The target is the core-binding (CB) domain of the tyrosine recombinase XerC from Listeria monocytogenes serotype 4b.

Target sequence: IQEGKLEQQFFDYLHSERNYSVNTSTAYENDLLDFRRFLNEQAITTYQQVTFLDVRIYLTELKQKSFSRTTVARKISSLRSFYTFLL

Starting minibinder sequence: ESEIRKEFKALVALAKKSDNKNIISVILFLFYFVLDNPELVPDPDFKIDSSKAPAAREALLSGKSKEAASLLKEMGLSSEDVDNFVELGKLIQ

Predicted structure:
């Protein structure tokens, strides 16, 4: 992923327009960076290339890890927020 | 109404203005995933029968709107949620 400008725009959006707490914004930022790490492993270079099949793999892998239900739900919410921002 | 449902309604309205079917399909799947994994919803009153969720996904992705609506209703979704899922399914066709 070489979309650091888009990522920064999203981070700015979280802080200025969504009225999220610092803790929520930080969690969402970290969640997006985790997703970026997954996409890099798949050799995907833009967020707009991502298909629902890529997301299915990612979320399935999240469920297989030791994450709590709350953590998985938050990671899903952060992706929904990010892709809504991209619309 | 829960914040998730308000988010879903607003998102469908925004998706109607977009040409990016790939992004819309990702969003549809992000909402769908909760239907297949209802334990992820913190609302204790959110109870659905996930047995038909894979069939509903296939109907949504294939543009079979009437079949998708019937399956989602059978799973226990509200009429508003059914309409929102069906609308997203139409937008990705």
């Amino acid at each position: 992923i070489q979309e650091g400008k888009l990522e920064q725009q999203f981070f700015d959006y979280l802080h200025s327009e969504r009225n999220y707490s610092v803790n929520t914004s930080t969690a969402y930022e970290n969640d997006l960076l985790d997703f970026r790490r997954f996409l890099n492993e798949q050799a995907i270079t833009t967020y707009q290339q991502v298909t629902f099949l890529d997301v299915r793999i990612y979320l399935t892998e999240l469920k297989q890890k030791s994450f709590s239900r709350t953590t998985v739900a938050r990671k899903i919410s952060s992706l929904r927020s990010f892709y809504t921002f991209l619309l | 109404e829960s914040e998730i449902r308000k988010e879903f309604k607003a998102l469908v309205a925004l998706a109607k203005k977009s040409d990016n079917k790939n992004i819309i399909s990702v969003i549809l799947f992000l909402f769908y995933f909760v239907l297949d994994n209802p334990e992820l919803v913190p609302d204790p009153d959110f109870k659905i029968d996930s047995s038909k969720a894979p069939a509903a996904r296939e109907a949504l992705l294939s543009g079979k709107s009437k079949e998708a609506a019937s399956l989602l209703k059978e799973m226990g979704l509200s009429s508003e949620d059914v309409d929102n899922f069906v609308e997203l399914g139409k937008l990705i066709q």

All structures and changes in binding described here are computed predictions, and none has been confirmed by measurement.

## Trial 1: Glu39Tyr

The Glu39Tyr variant is built from the starting design, which serves as the template until a variant improves on it. It is predicted to bind neither more strongly nor more weakly. In a binder loop, Glu39 forms a salt bridge with target Lys63 and a backbone hydrogen bond to target Arg69. Tyrosine gives up both but still rests against Arg69, suggesting that these polar links are dispensable. Glu39 stays.

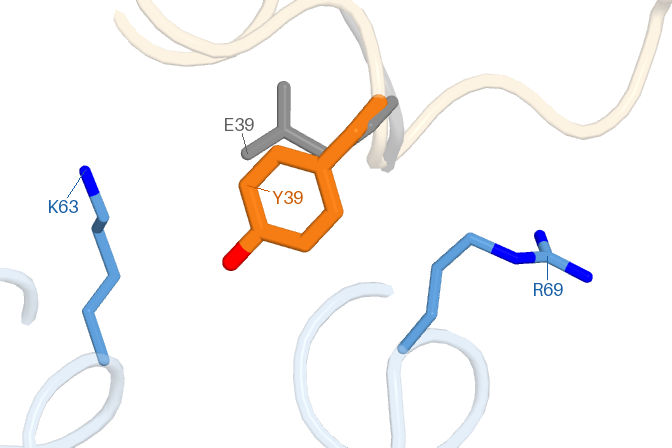
Glu39Tyr beside target Lys63 and Arg69, with the old side chain in gray, the new one in orange and target residues in blue. Here and below, any dashes link polar atoms that lie close in one sampled model; the text counts only contacts that most of the models share.

## Trial 2: Leu61Val

With Leu61Val in place, the binder is expected to match the template. Leu61, on the binder's third helix, touches target Phe52, whereas the shorter valine makes no lasting contact with the target. This hydrophobic contact seems to contribute little, and the template is unchanged.

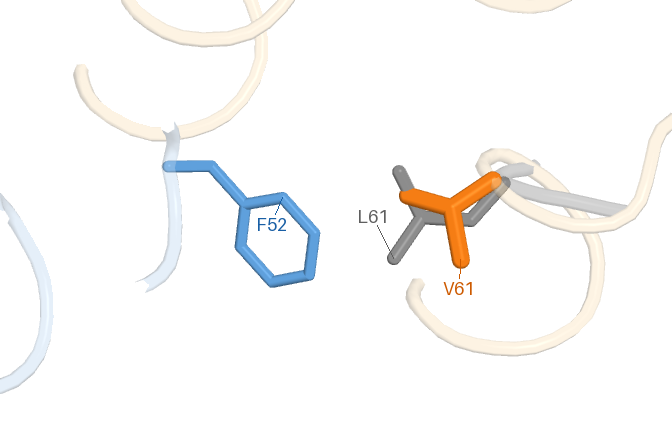
Leu61Val near target Phe52.

## Trial 3: Phe29Ala

Phe29Ala makes for a better binder in the prediction. On the binder's second helix, Phe29 lies against target Phe52, Val55, Arg56 and Leu59. Alanine reaches only Phe52 and Val55, but its neighbours gain: binder Leu28 and Tyr32 now meet Phe52, and binder Phe33 meets target Thr60. The rigid ring may have been holding this stretch of helix away from the surface. Ala29 is carried forward.

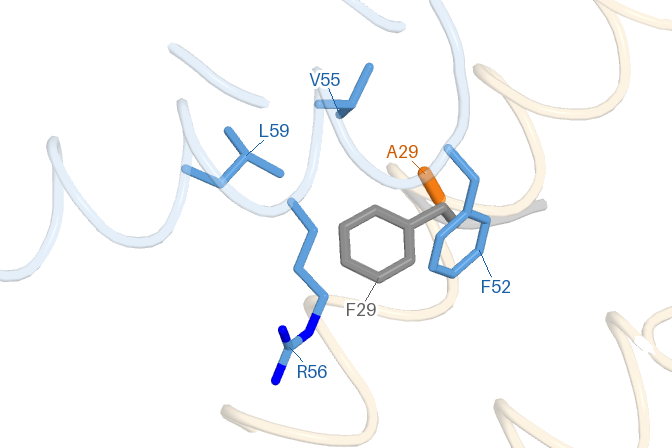
Phe29Ala with target Phe52, Val55, Arg56 and Leu59.

## Trial 4: Leu30Trp

Leu30Trp gives what is predicted to be a far poorer binder than the template. Leu30 projects from the binder's second helix toward target Val55, Leu79 and Arg80. Tryptophan keeps Arg80 but trades Val55 and Leu79 for target Ile76, while binder Leu28 and Arg57 lose target Phe52. The indole is probably too large for a site that suits leucine, so Leu30 remains.

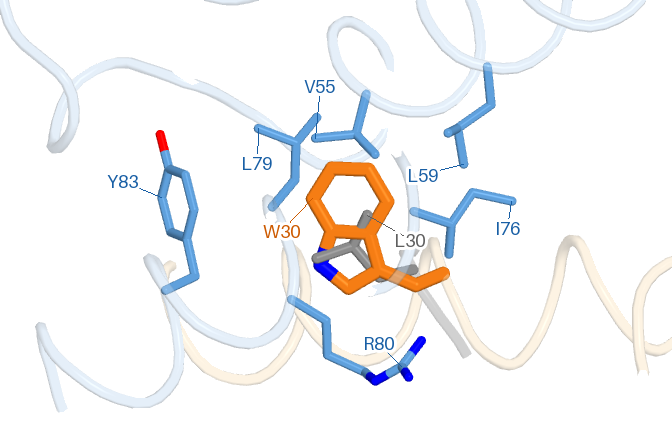
Leu30Trp among target Val55, Leu59, Ile76, Leu79, Arg80 and Tyr83.

## Trial 5: Ala29Gly

Under Ala29Gly, the modelled interface becomes neither stronger nor weaker. Without the methyl group, this second-helix position only grazes target Phe52 and Val55. Binder Ser25 gains a hydrogen bond to the Phe52 backbone and binder Val26 regains contact with target Thr51, which may compensate. The template keeps alanine.

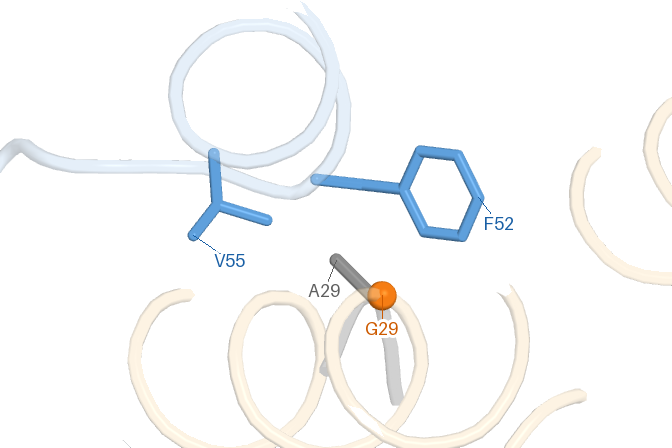
Ala29Gly facing target Phe52 and Val55.

## Trial 6: Glu7Phe

If Glu7Phe is introduced, the target is expected to find the binder a much looser partner. Glu7, on the binder's first helix, forms a salt bridge with target Arg80. Phenylalanine lies against Arg80 and target Thr84 but cannot pair with the charge. Binder Leu11 also loses Thr84, and binder Phe33 loses target Thr60, so disturbed packing may matter as much as the missing charge. The substitution is dropped.

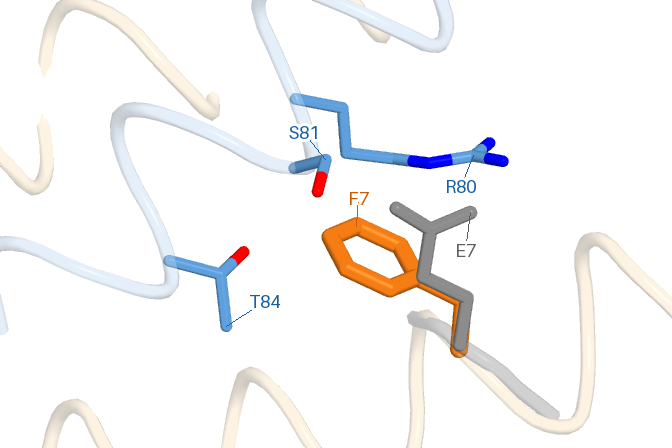
Glu7Phe with target Arg80, Ser81 and Thr84.

## Trial 7: Leu14Ile

Built from the template, the Leu14Ile variant has about the same predicted affinity. Both isomers reach from the binder's first helix to target Leu87, and the other contacts hold steady. This hydrophobic contact appears indifferent to where the side chain branches. Leu14 is retained.

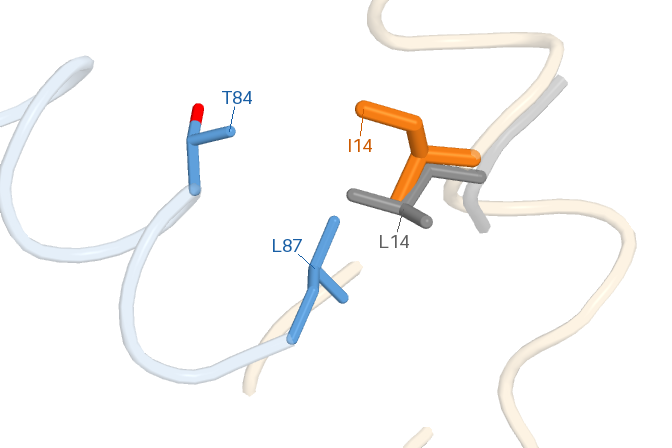
Leu14Ile near target Thr84 and Leu87.

## Trial 8: Ile24Met

With Ile24Met in place, the binder is predicted to fall far short of the template. Ile24, on the binder's second helix, only brushes target Leu87. Methionine engages it more fully, while binder Leu11 loses target Thr84. These small shifts do not explain so large an effect, although the branched isoleucine may support the binder's own packing. Ile24 stays.

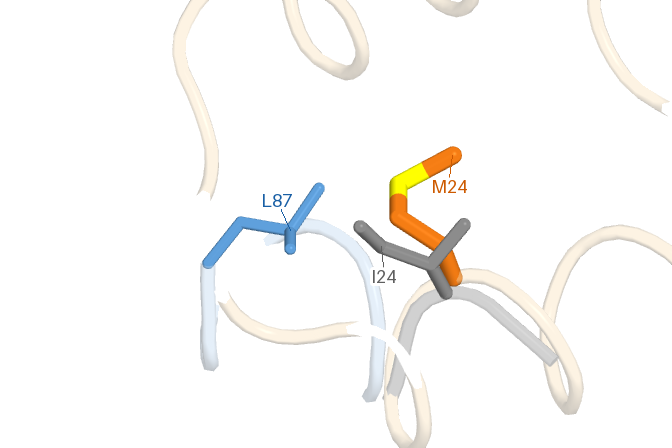
Ile24Met beside target Leu87.

## Trial 9: Asn22Ala

Asn22Ala improves the computed binding. Near the start of the binder's second helix, Asn22 hydrogen-bonds to the backbone of target Gln48. Alanine simply rests against that residue, and farther along the binder, Asp36 gains a salt bridge with target Arg56. Alanine favors helices and has no side-chain amide to strip of water, which may outweigh the lost bond. Ala22 joins Ala29 in the template.

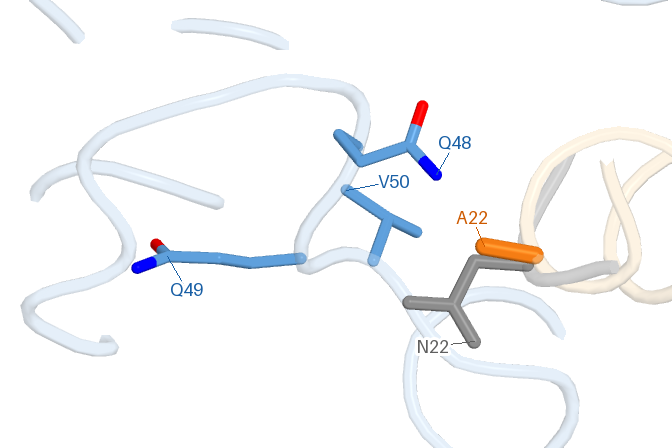
Asn22Ala with target Gln48, Gln49 and Val50.

## Trial 10: Leu11Ala

Leu11Ala yields a binder predicted to be better than the template. Leu11, on the binder's first helix, presses against target Thr84, whereas alanine scarcely reaches Thr84 or Leu87. Binder Leu30 gains a backbone hydrogen bond to target Arg80 and a contact with target Tyr83, so the smaller residue may let the second helix settle more closely. The salt bridge from binder Glu7 to Arg80 disappears, which suggests that its loss alone does not explain Glu7Phe. Ala11 is carried forward.

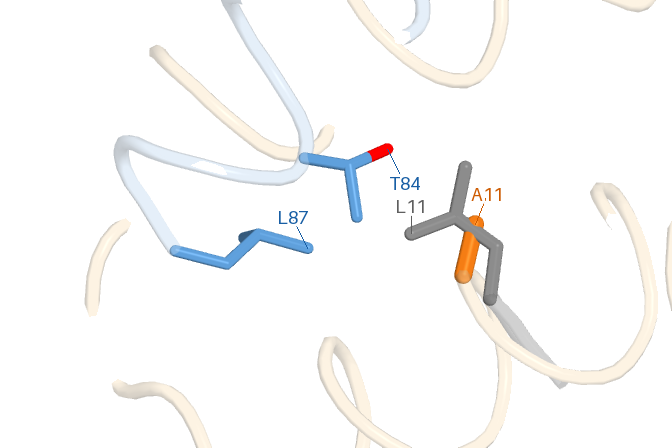
Leu11Ala opposite target Thr84 and Leu87.

## Trial 11: Tyr32Leu

Under Tyr32Leu, the predicted strength of the interface stays about the same. Leucine takes over the tyrosine's contact between the binder's second helix and target Phe52. A nonpolar surface seems sufficient here, with no evident need for the ring or its hydroxyl. The template keeps Tyr32.

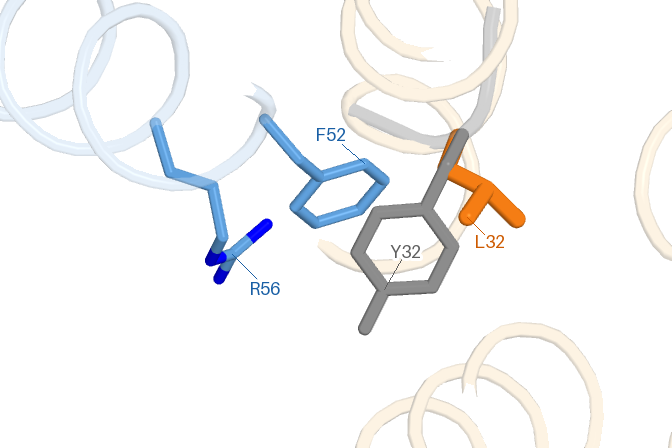
Tyr32Leu near target Phe52 and Arg56.

## Trial 12: Ser25Met

If the binder carries Ser25Met, the target is expected to hold it about as tightly as the template. Ser25, on the binder's second helix, makes only glancing contact with target Phe52. Methionine lies against the ring and the salt bridge from binder Glu7 to target Arg80 returns, but binder Asn20 loses its hydrogen bond to target Gln48. The changes may cancel, and Ser25 remains.

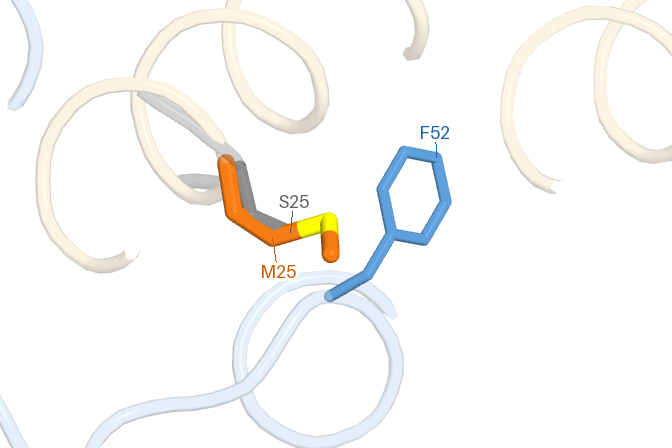
Ser25Met beside target Phe52.

## Trial 13: Ser25Ala

The Ser25Ala variant, built from the same template, is modelled as neither a stronger nor a weaker binder. Like serine, alanine just skims target Phe52, and binder Glu7 again pairs with target Arg80. With three different side chains faring alike, position 25 appears permissive. The template is unchanged.

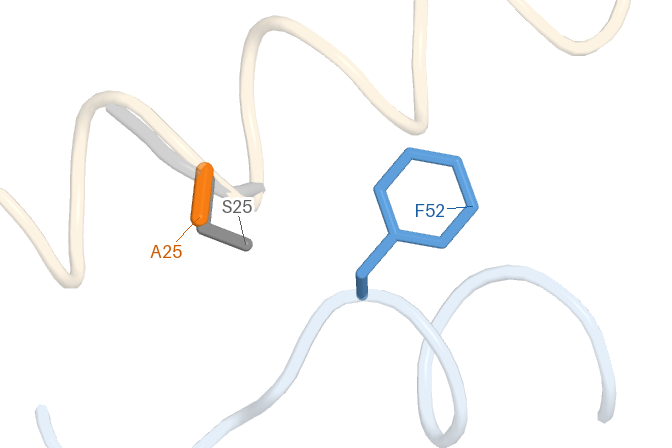
Ser25Ala beside target Phe52.

## Trial 14: Ala29Met

With Ala29Met in place, predicted binding matches that of the template. Methionine keeps alanine's contacts with target Phe52 and Val55 and adds target Arg56, which binder Arg57 no longer lies against. Since glycine and methionine each match alanine, albeit in different templates, the drawback of phenylalanine is probably its broad, rigid ring rather than its length. Ala29 stays.

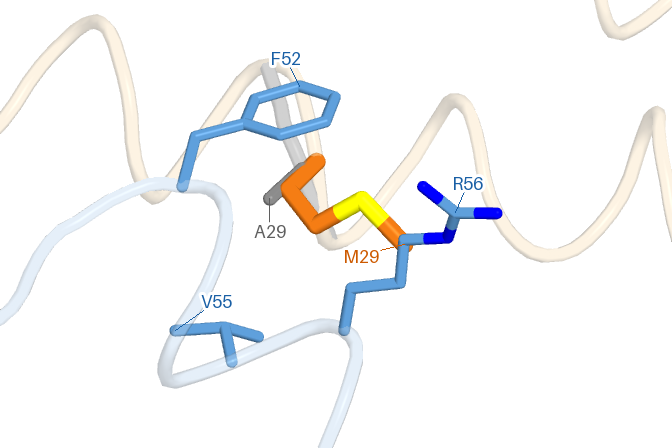
Ala29Met with target Phe52, Val55 and Arg56.

## Trial 15: Arg57Phe

Arg57Phe makes for a worse binder in the prediction. Arg57, on the binder's third helix, touches target Phe52 and Arg56, placing two positive charges close together. Phenylalanine keeps both contacts and removes the repulsion. However, binder Leu28 loses Phe52, and binder Asn20 and Ala22 lose target Gln48. These losses may outweigh the electrostatic relief, and Arg57 is retained.

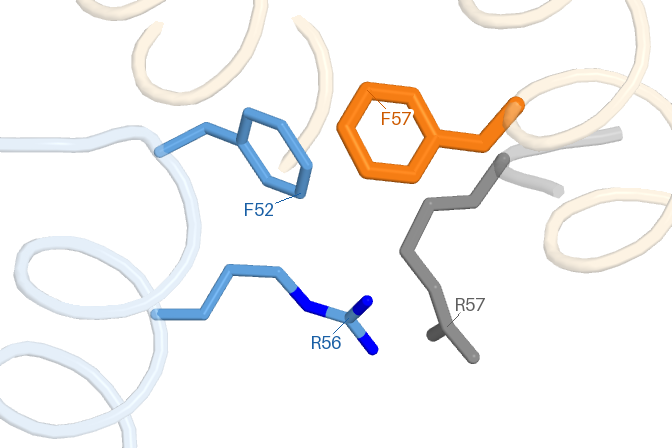
Arg57Phe facing target Phe52 and Arg56.

## Trial 16: Glu39Asp

Glu39Asp leaves the binder on par with the template in predicted affinity. Glutamate in this binder loop pairs with target Lys63, while the shorter aspartate pairs with target Arg69, which both side chains touch. One salt bridge apparently serves as well as the other, in keeping with the earlier tolerance of tyrosine. Glu39 stays.

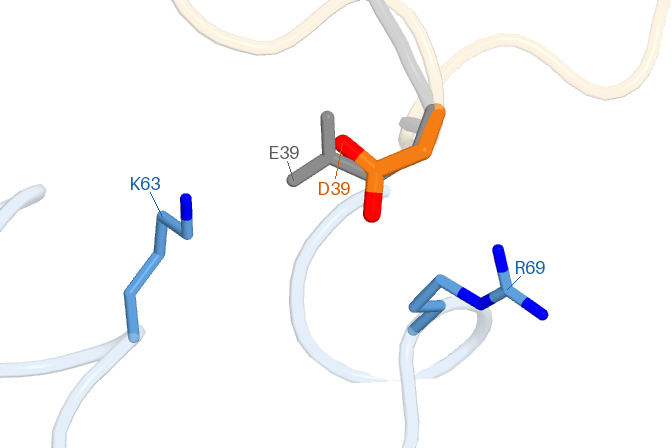
Glu39Asp with target Lys63 and Arg69.

## Trial 17: Ala15Phe

Under Ala15Phe, the modelled interface becomes much weaker. Ala15, on the binder's first helix, hardly reaches target Leu87, whereas phenylalanine contacts both Leu87 and Thr84. Binder Ile4 loses target Arg80, and binder Leu30 loses the hydrogen bond to Arg80 and the contact with target Tyr83 that came with Leu11Ala. The ring probably acts as a wedge between the proteins. The substitution is dropped.

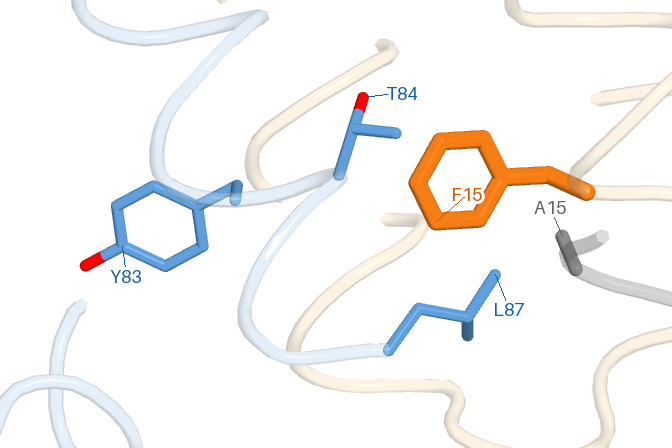
Ala15Phe near target Tyr83, Thr84 and Leu87.

## The final design

The best design combines Leu11Ala, Asn22Ala and Phe29Ala. It is predicted to bind far better than the starting design, and its interface is modelled with confidence.

Final sequence: ESEIRKEFKAAVALAKKSDNKAIISVILALFYFVLDNPELVPDPDFKIDSSKAPAAREALLSGKSKEAASLLKEMGLSSEDVDNFVELGKLIQ

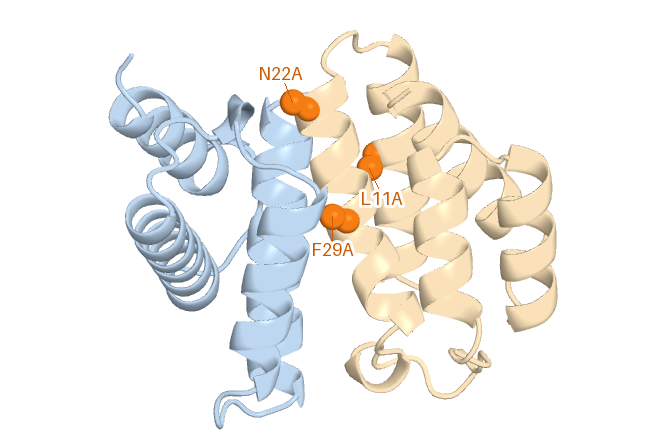
The final complex, with the target in pale blue, the binder in pale orange and the side chains that differ from the start as orange spheres.

## What the predictions favor

The binder's second helix carries the modelled interface, mainly through hydrophobic side chains. Its Ile23, Val26 and Ile27 gather around target Tyr83, and its Phe33 covers target Leu59, Thr60, Lys63 and Ile76, although none of these four binder positions is varied here. Between them, binder Leu30 fits against target Val55, Leu79, Arg80 and Tyr83, where leucine is strongly favored over tryptophan.

Around this core, the predictions favor side chains that seem to let the helix sit close: alanine at binder positions 11, 15 and 22, and a small or flexible residue at 29. They also favor keeping binder Glu7, Ile24 and Arg57, the last despite a nearby like charge. Binder positions 14, 25, 32, 39 and 61 tolerate the alternatives tried, without gain.

The substitutions to avoid are methionine at 24 and large aromatic rings at 7, 15, 29, 30 and 57. Each of these side chains touches the target, but contacts are lost elsewhere, so the predictions favor a good fit of the whole binding face over extra contact at a single residue.